# Substitutions in a minibinder against CWC27

The target was the cyclophilin-type domain of the peptidyl-prolyl isomerase CWC27 from Gibberella zeae. Its site consisted mostly of loops, mixing acidic, polar and hydrophobic side chains.

Target sequence: PTASVIIHTTRGELSVELFAKQAPLTCRNFLQLALDGYYDNTIFHRLVPGFILQGGDPTGTGNGGESIYDGGAFSGDLDPWPMDQRMGKNAGPTGINFKDEFHSRLKFNRRGLLGSANESRPDTNSSQFFFTLDTAEELNGKNTMFGRIAGDTVYNLAKMGEGEVDEATERPTYPVKIERIEI

Starting binder, 94 residues: MSRLRKLFEEGLRRQDESSRKRFKSEEEFERAVGYGVALKELFRMKRYYRFYRDDEEARRRAELAEEFIERLRKVRSLEELLELMEEIERELIR

Structure prediction before any mutation:
């Protein structure tokens, strides 16, 4: 079944419909992180006008994030070792990435599409995500698409995409903050 | 060096110069990195112990991780972050 969320931000709400059937691992990661409050008080740290608005990194640097699959602790997996022993082997500043989930019918051909940010290499998804602000078909086959803005909240996304940015770093001068994600 | 402190320092080394300059101060930059590192480790521990909910000690550790997460969200300074990271290390990791 599909799932939906409301992302509450300092610049309004974003109602999002998730493509749980087409991208089940990506949606599960996003939903669980949202339920855990992982995204609370995070910013959209990167804005590329006319292209994407990106967030999902609690450090706000663009080099952080995690996934629920880090350390082998994803749905149904159990790690029998005590936490202190596990921390050394799989505990890094970046999470264990998970696989891409492409679908031939899902094209980045309009604004308001939700994609999984990665390290510009196959199967490097974690917690970071982006919304398209316009057609972005260069991302087809490169980034998992796992949702879309539903209803009238696309207007709020458009306003967020009009913010002033530092061109060299792509950081918004006044970053939009995610206050919480309602499921 | 404690485990959380090692992860924090590695997190700092992975940042480029432009990401450092986007913050108003080095303190704010370091606090942001440490927050993300600590948050990641606390959620990993909470998820790990949630699979062992019939174990009373595991339940206690998951609850403690959740309490630390809530406290982490209230940290306002690098000093507070570092103090909290030391407490997490003592109470939940070692």

The binder's helix 3 initially lay against target Asp36, Tyr38, Pro58, Glu66 and Asp70, while helix 2 and its flanking loops reached target Thr61, Asn63, Thr169 and Arg171. All structures and binding outcomes were computed, and none was confirmed by experiment. Each design was made from the best one so far, called the parent.

1. All told, the R44N design was predicted to bind more weakly than the parent and was dropped. In helix 3, binder Arg44 had lain against target Asp70 and formed a salt bridge with it. With asparagine, the binder could not be placed reliably. A short, neutral side chain probably lacked the reach and charge this acidic patch needed.

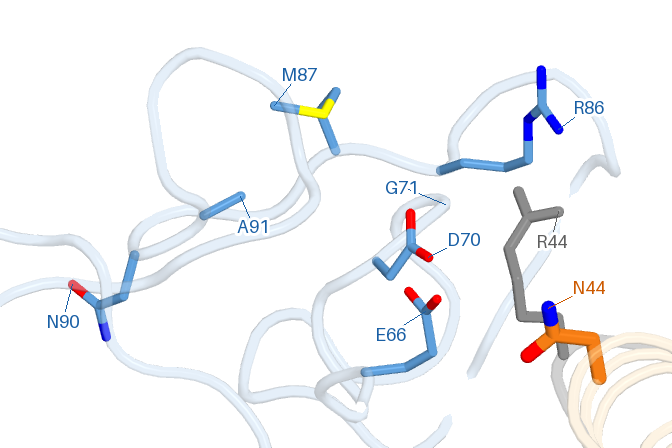
R44N near target Glu66 and Asp70, with the old side chain in gray, the new one in orange and target residues in blue. Throughout, dashed lines are the polar contacts of just the one model drawn; a bond that most other predictions lack is treated as absent in the text.

2. For A32S+K40M, the predicted effect on binding was favorable, and this design became the parent. In helix 3, Ala32 had only grazed target Pro58 and Thr59, whereas serine hydrogen-bonded to the Thr59 backbone. Binder Met40 gave up lysine's salt bridge to target Asp70 but nestled against target Tyr38, Gly65 and Glu66. A flexible, nonpolar chain plausibly suited the tyrosine ring, although the binder shifted and neither substitution was tested alone.

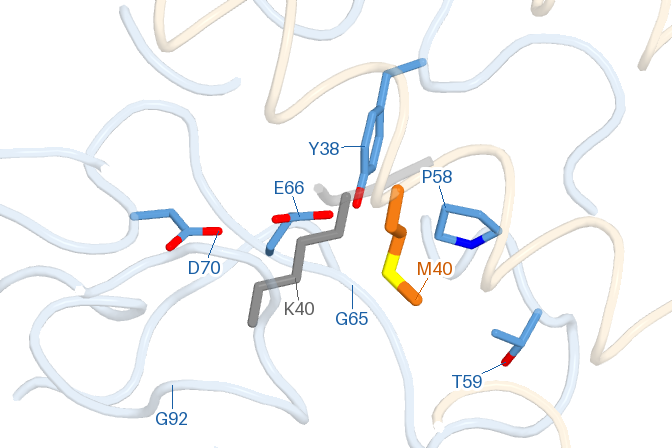
K40M among target Tyr38, Gly65, Glu66 and Asp70.

3. What M40Q+E41F+F51R+I69L produced was weaker predicted binding, so the parent stayed. Binder Gln40 kept methionine's neighbors and added hydrogen bonds to target Tyr38 and the Gly65 backbone. Binder Phe41 met target Pro80, Arg51 paired with target Asp70, and Leu69 in helix 4 stayed off the interface. The binder moved, and its Arg47 lost a salt bridge to target Glu66. With so much gained, the contacts did not readily explain the decline.

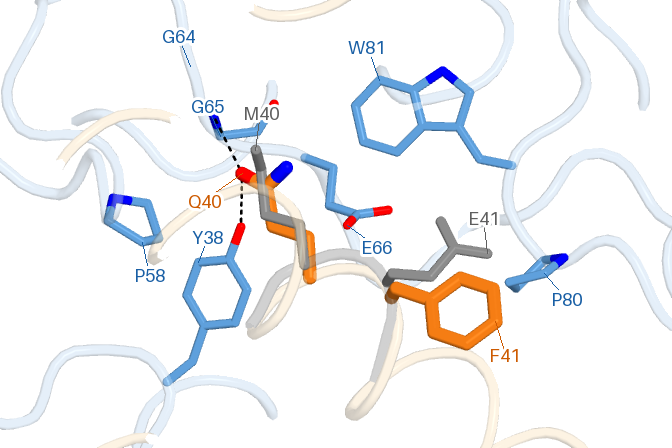
M40Q+E41F with target Tyr38, Gly65, Pro80 and Trp81.

4. The Y52I design, set against the parent, was an equivalent binder in the model and was not kept. This loop position brushed target Pro80 and Trp81 as tyrosine, and target Ser75 and Asp77 as isoleucine. Neither side chain engaged firmly, which suggested a peripheral position.

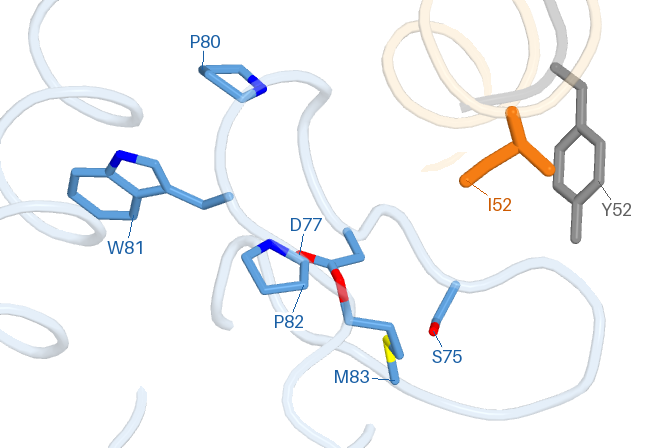
Y52I near target Ser75, Asp77, Pro80 and Trp81.

5. What L7R+Q15S+F51R+Y52N did to predicted binding was probably to weaken it, and the parent was retained. Binder Arg7 in helix 1 paired with target Glu66, while binder Arg44 and Arg47 lost their contacts with that residue. Arg51 hydrogen-bonded to target Ser75 and the Phe74 backbone, and binder Asn52 found no lasting partner. Shortening the binder's loop residue Gln15 removed its hydrogen bond to target Asn63 and most of its contact with Thr61. These losses may have outweighed the gains.

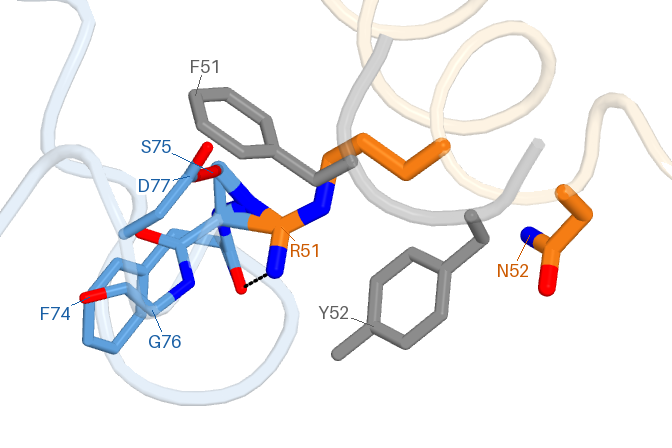
F51R+Y52N near target Phe74 and Ser75, with the old binder laid onto the new pose.

6. Once L7P+S32A+G36S+M40D was introduced, the design became a far weaker predicted binder, had no dependable placement and was discarded. Proline could have disrupted helix 1. In helix 3, Ala32 lacked the hydroxyl that had bonded to target Thr59, Ser36 added bulk where glycine had skimmed target Pro58 and Thr59, and Asp40 put a negative charge where methionine had touched target Glu66. Any of these could have contributed.

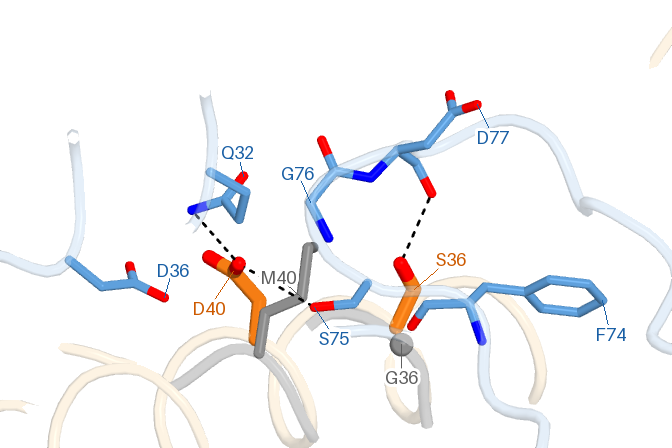
M40D+G36S with target Gln32, Asp36 and Phe74, the old binder superimposed on the new pose.

7. Overall, the L7T+F43Y+Y48L+R73Y design was computed to bind far more weakly and was set aside. No trustworthy pose emerged. In the parent, Phe43 had rested on target Asp36 and Tyr38, and Arg73 in helix 4 had bonded to the target's Gly37 backbone and paired with its Asp40. Binder Leu7 and Tyr48 had made little or no contact, so the added hydroxyl at 43 and the lost charge at 73 seemed the likelier causes.

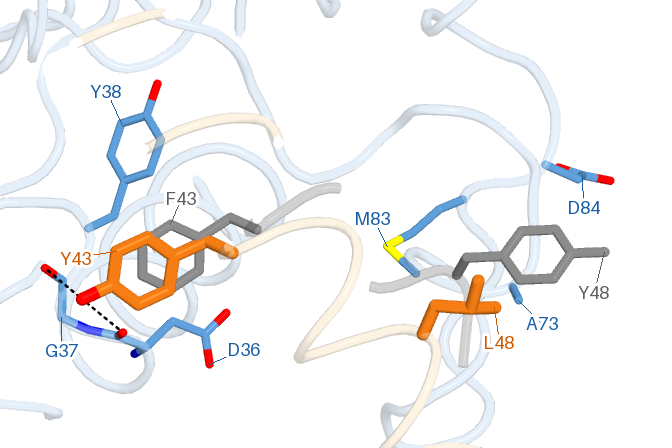
F43Y+Y48L near target Asp36, Tyr38 and Met83.

8. The computed effect of R14K+R22M+L39F+F43I on binding was favorable, and all four substitutions passed into the new parent. Met22 in helix 2 lost arginine's hydrogen bonds but lay across target Thr61, Thr169 and Arg171, perhaps easing repulsion from that last residue. In helix 3, Phe39 reached target Tyr38 as well as Pro58, and the smaller Ile43 still covered target Asp36 and Tyr38. Binder Lys14 stayed marginal, while Arg47 switched its salt bridge from target Glu66 to Asp36. No substitution could be credited individually.

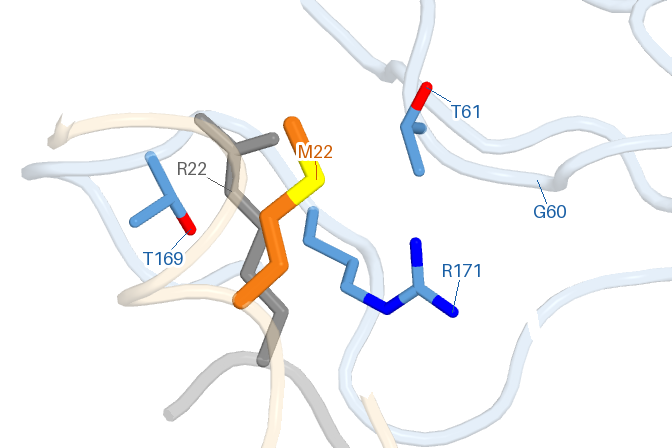
R22M beside target Thr61, Thr169 and Arg171.

9. K6Y+Q15M+F23D+F39Y produced far weaker predicted binding, with no reliable pose, and the parent stood. Binder position 6 had been off the interface. Met15 could not reproduce glutamine's hydrogen bonds to target Thr61 and Asn63, and binder Asp23 replaced a ring that had leaned on target Thr61 and Arg171. Binder Tyr39 added a hydroxyl where phenylalanine had met target Tyr38 and Pro58. Several contacts were probably disturbed at once.

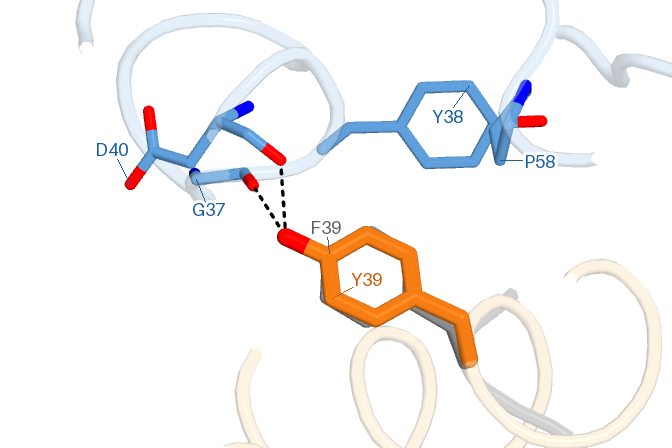
F39Y beside target Tyr38, Asp40 and Pro58.

10. The R47I+F51N design, compared with the parent, was a far weaker binder in the model and went no further. Ile47 in helix 3 touched target Asp36 and Phe74 but could not keep the salt bridge to Asp36. Binder Asn51 met target Pro80, where phenylalanine had lacked a stable partner. The binder shifted, separating its Phe39 from target Pro58 and its Met22 from target Thr169. The lost charge pair was a plausible cause, though it was not isolated.

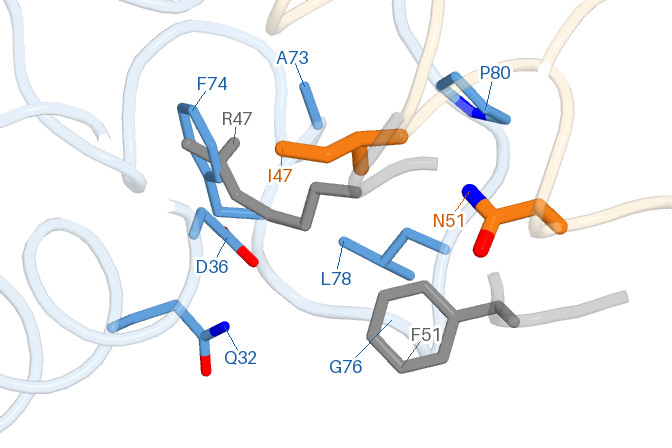
R47I+F51N with target Asp36, Phe74 and Pro80.

11. What V33Y+Y35F did to modelled binding was weaken it, leaving the parent in place. In helix 3, Tyr33 settled against target Thr59, which valine had only skimmed, and position 35 still just grazed target Pro58. The bulkier residue at 33 may have driven the accompanying shift, which cost binder Gln15 and Lys46 their hydrogen bonds to target Thr61 and Asp36, respectively.

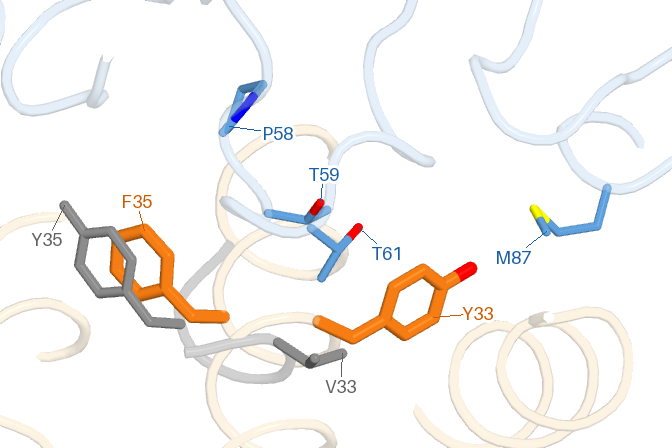
V33Y+Y35F near target Pro58, Thr59 and Thr61.

12. With L7I+I43W+K46N+F51Y introduced, the design was predicted to bind neither more tightly nor more weakly, and it was not adopted. Binder Trp43 extended its packing to target Leu33 and Ile68 and hydrogen-bonded to Asp36, while Tyr51 bonded to target Gln32. Binder Asn46 lost lysine's bond to the target's Asp36 backbone, and binder Ile7 remained unengaged. Gains and losses may have cancelled, but position 43 apparently had room for a large ring.

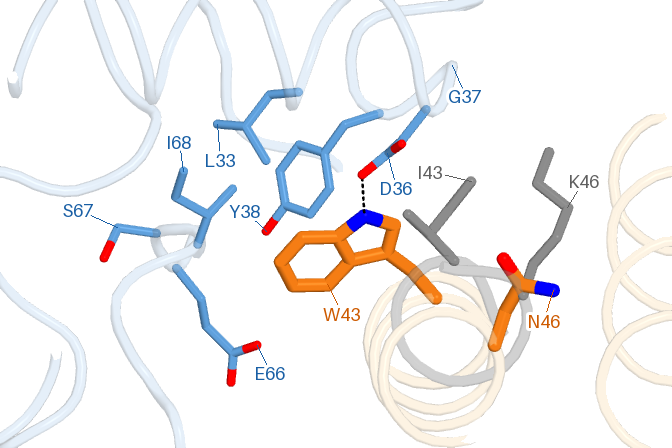
I43W+K46N among target Leu33, Asp36, Tyr38 and Ile68.

13. On balance, the R3Y+K6R+M45R+K46R design was expected to bind much like the parent, which was kept. In helix 1, Tyr3 newly touched target Lys89 and Arg6 hydrogen-bonded to target Asn90. In helix 3, Arg45 bonded to the backbone of target Met87 and Gly88, and binder Arg46 preserved the bond to target Asp36. These additions were possibly offset when binder Gln15 lost its bond to target Asn63 and Arg44 its salt bridge to target Glu66.

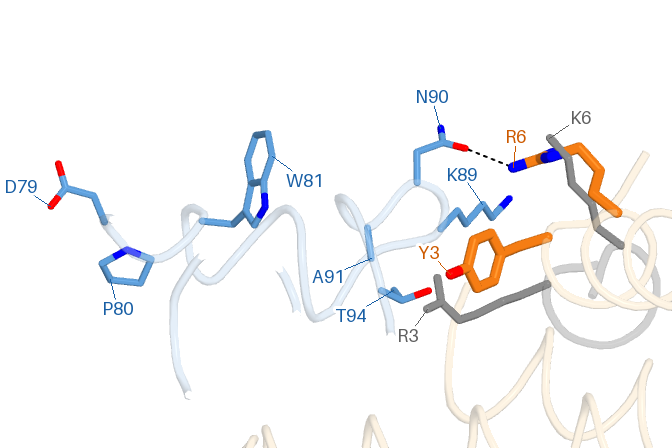
R3Y+K6R near target Lys89 and Asn90.

14. For M22T+K46H, the predicted effect on binding was strongly unfavorable, and both were dropped. Binder Thr22 stayed against target Thr169 and hydrogen-bonded to Arg171 but no longer reached Thr61. Binder His46 lost the bond to target Asp36, and binder Phe39 and Met40 slid off target Pro58. Because design 12 had absorbed the same loss at 46, the shorter chain at 22 was the likelier, though unproven, cause.

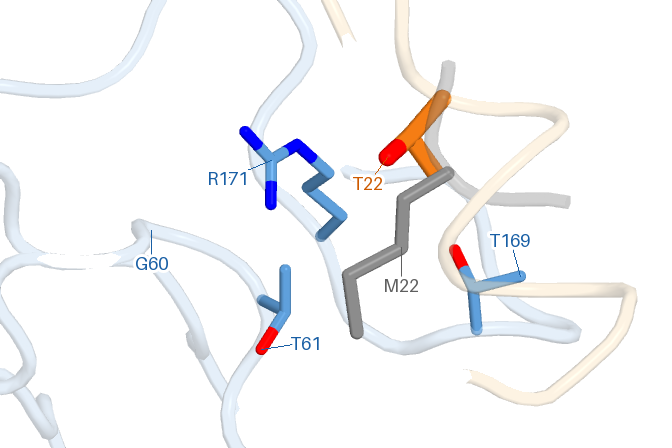
M22T beside target Thr61, Thr169 and Arg171.

15. What S18R produced was tighter predicted binding, and it was carried forward. Ser18 in helix 2 had scarcely reached target Thr169, whereas arginine lay against it and formed a salt bridge with target Glu170. Binder Ser19 also gained a hydrogen bond to target Asn63. These gains apparently outweighed the like charge of target Arg46 nearby.

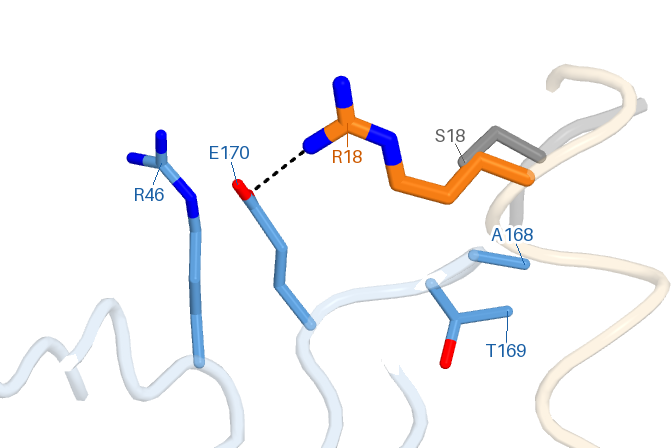
S18R with target Arg46, Thr169 and Glu170.

Design 15 was the best overall. It carried R14K+S18R+R22M+A32S+L39F+K40M+F43I, had a confidently modelled interface and was predicted to bind far better than the starting binder.

Final sequence: MSRLRKLFEEGLRKQDERSRKMFKSEEEFERSVGYGVAFMELIRMKRYYRFYRDDEEARRRAELAEEFIERLRKVRSLEELLELMEEIERELIR

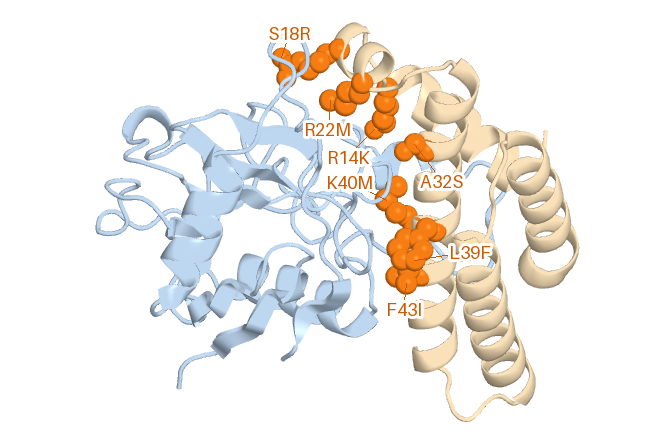
The final complex, with the target in pale blue, the binder in pale orange and side chains that differ from the start as orange spheres.

The predictions favored a nonpolar face on binder helix 3, with Phe39, Met40 and Ile43 around target Tyr38 and the first two also on Pro58. Flanking it, they favored Arg44 against target Glu66 and Asp70, Arg47 against target Asp36, and a small hydrogen-bonding side chain at 32 for the target's Thr59 backbone. Around binder helix 2, they favored Gln15 for target Thr61 and Asn63, Met22 and Phe23 over target Thr61, and Arg18 for target Glu170. Of these preferences, only the arginines at 18 and 44 rested on single substitutions.

The predictions disfavored designs that removed the positive charge at binder positions 44 or 47, put polar residues at 39 or 40, replaced Gln15, shortened Met22 or enlarged Val33, although most of those changes came bundled with others. New contacts from helix 1 or position 51 came with no net predicted gain.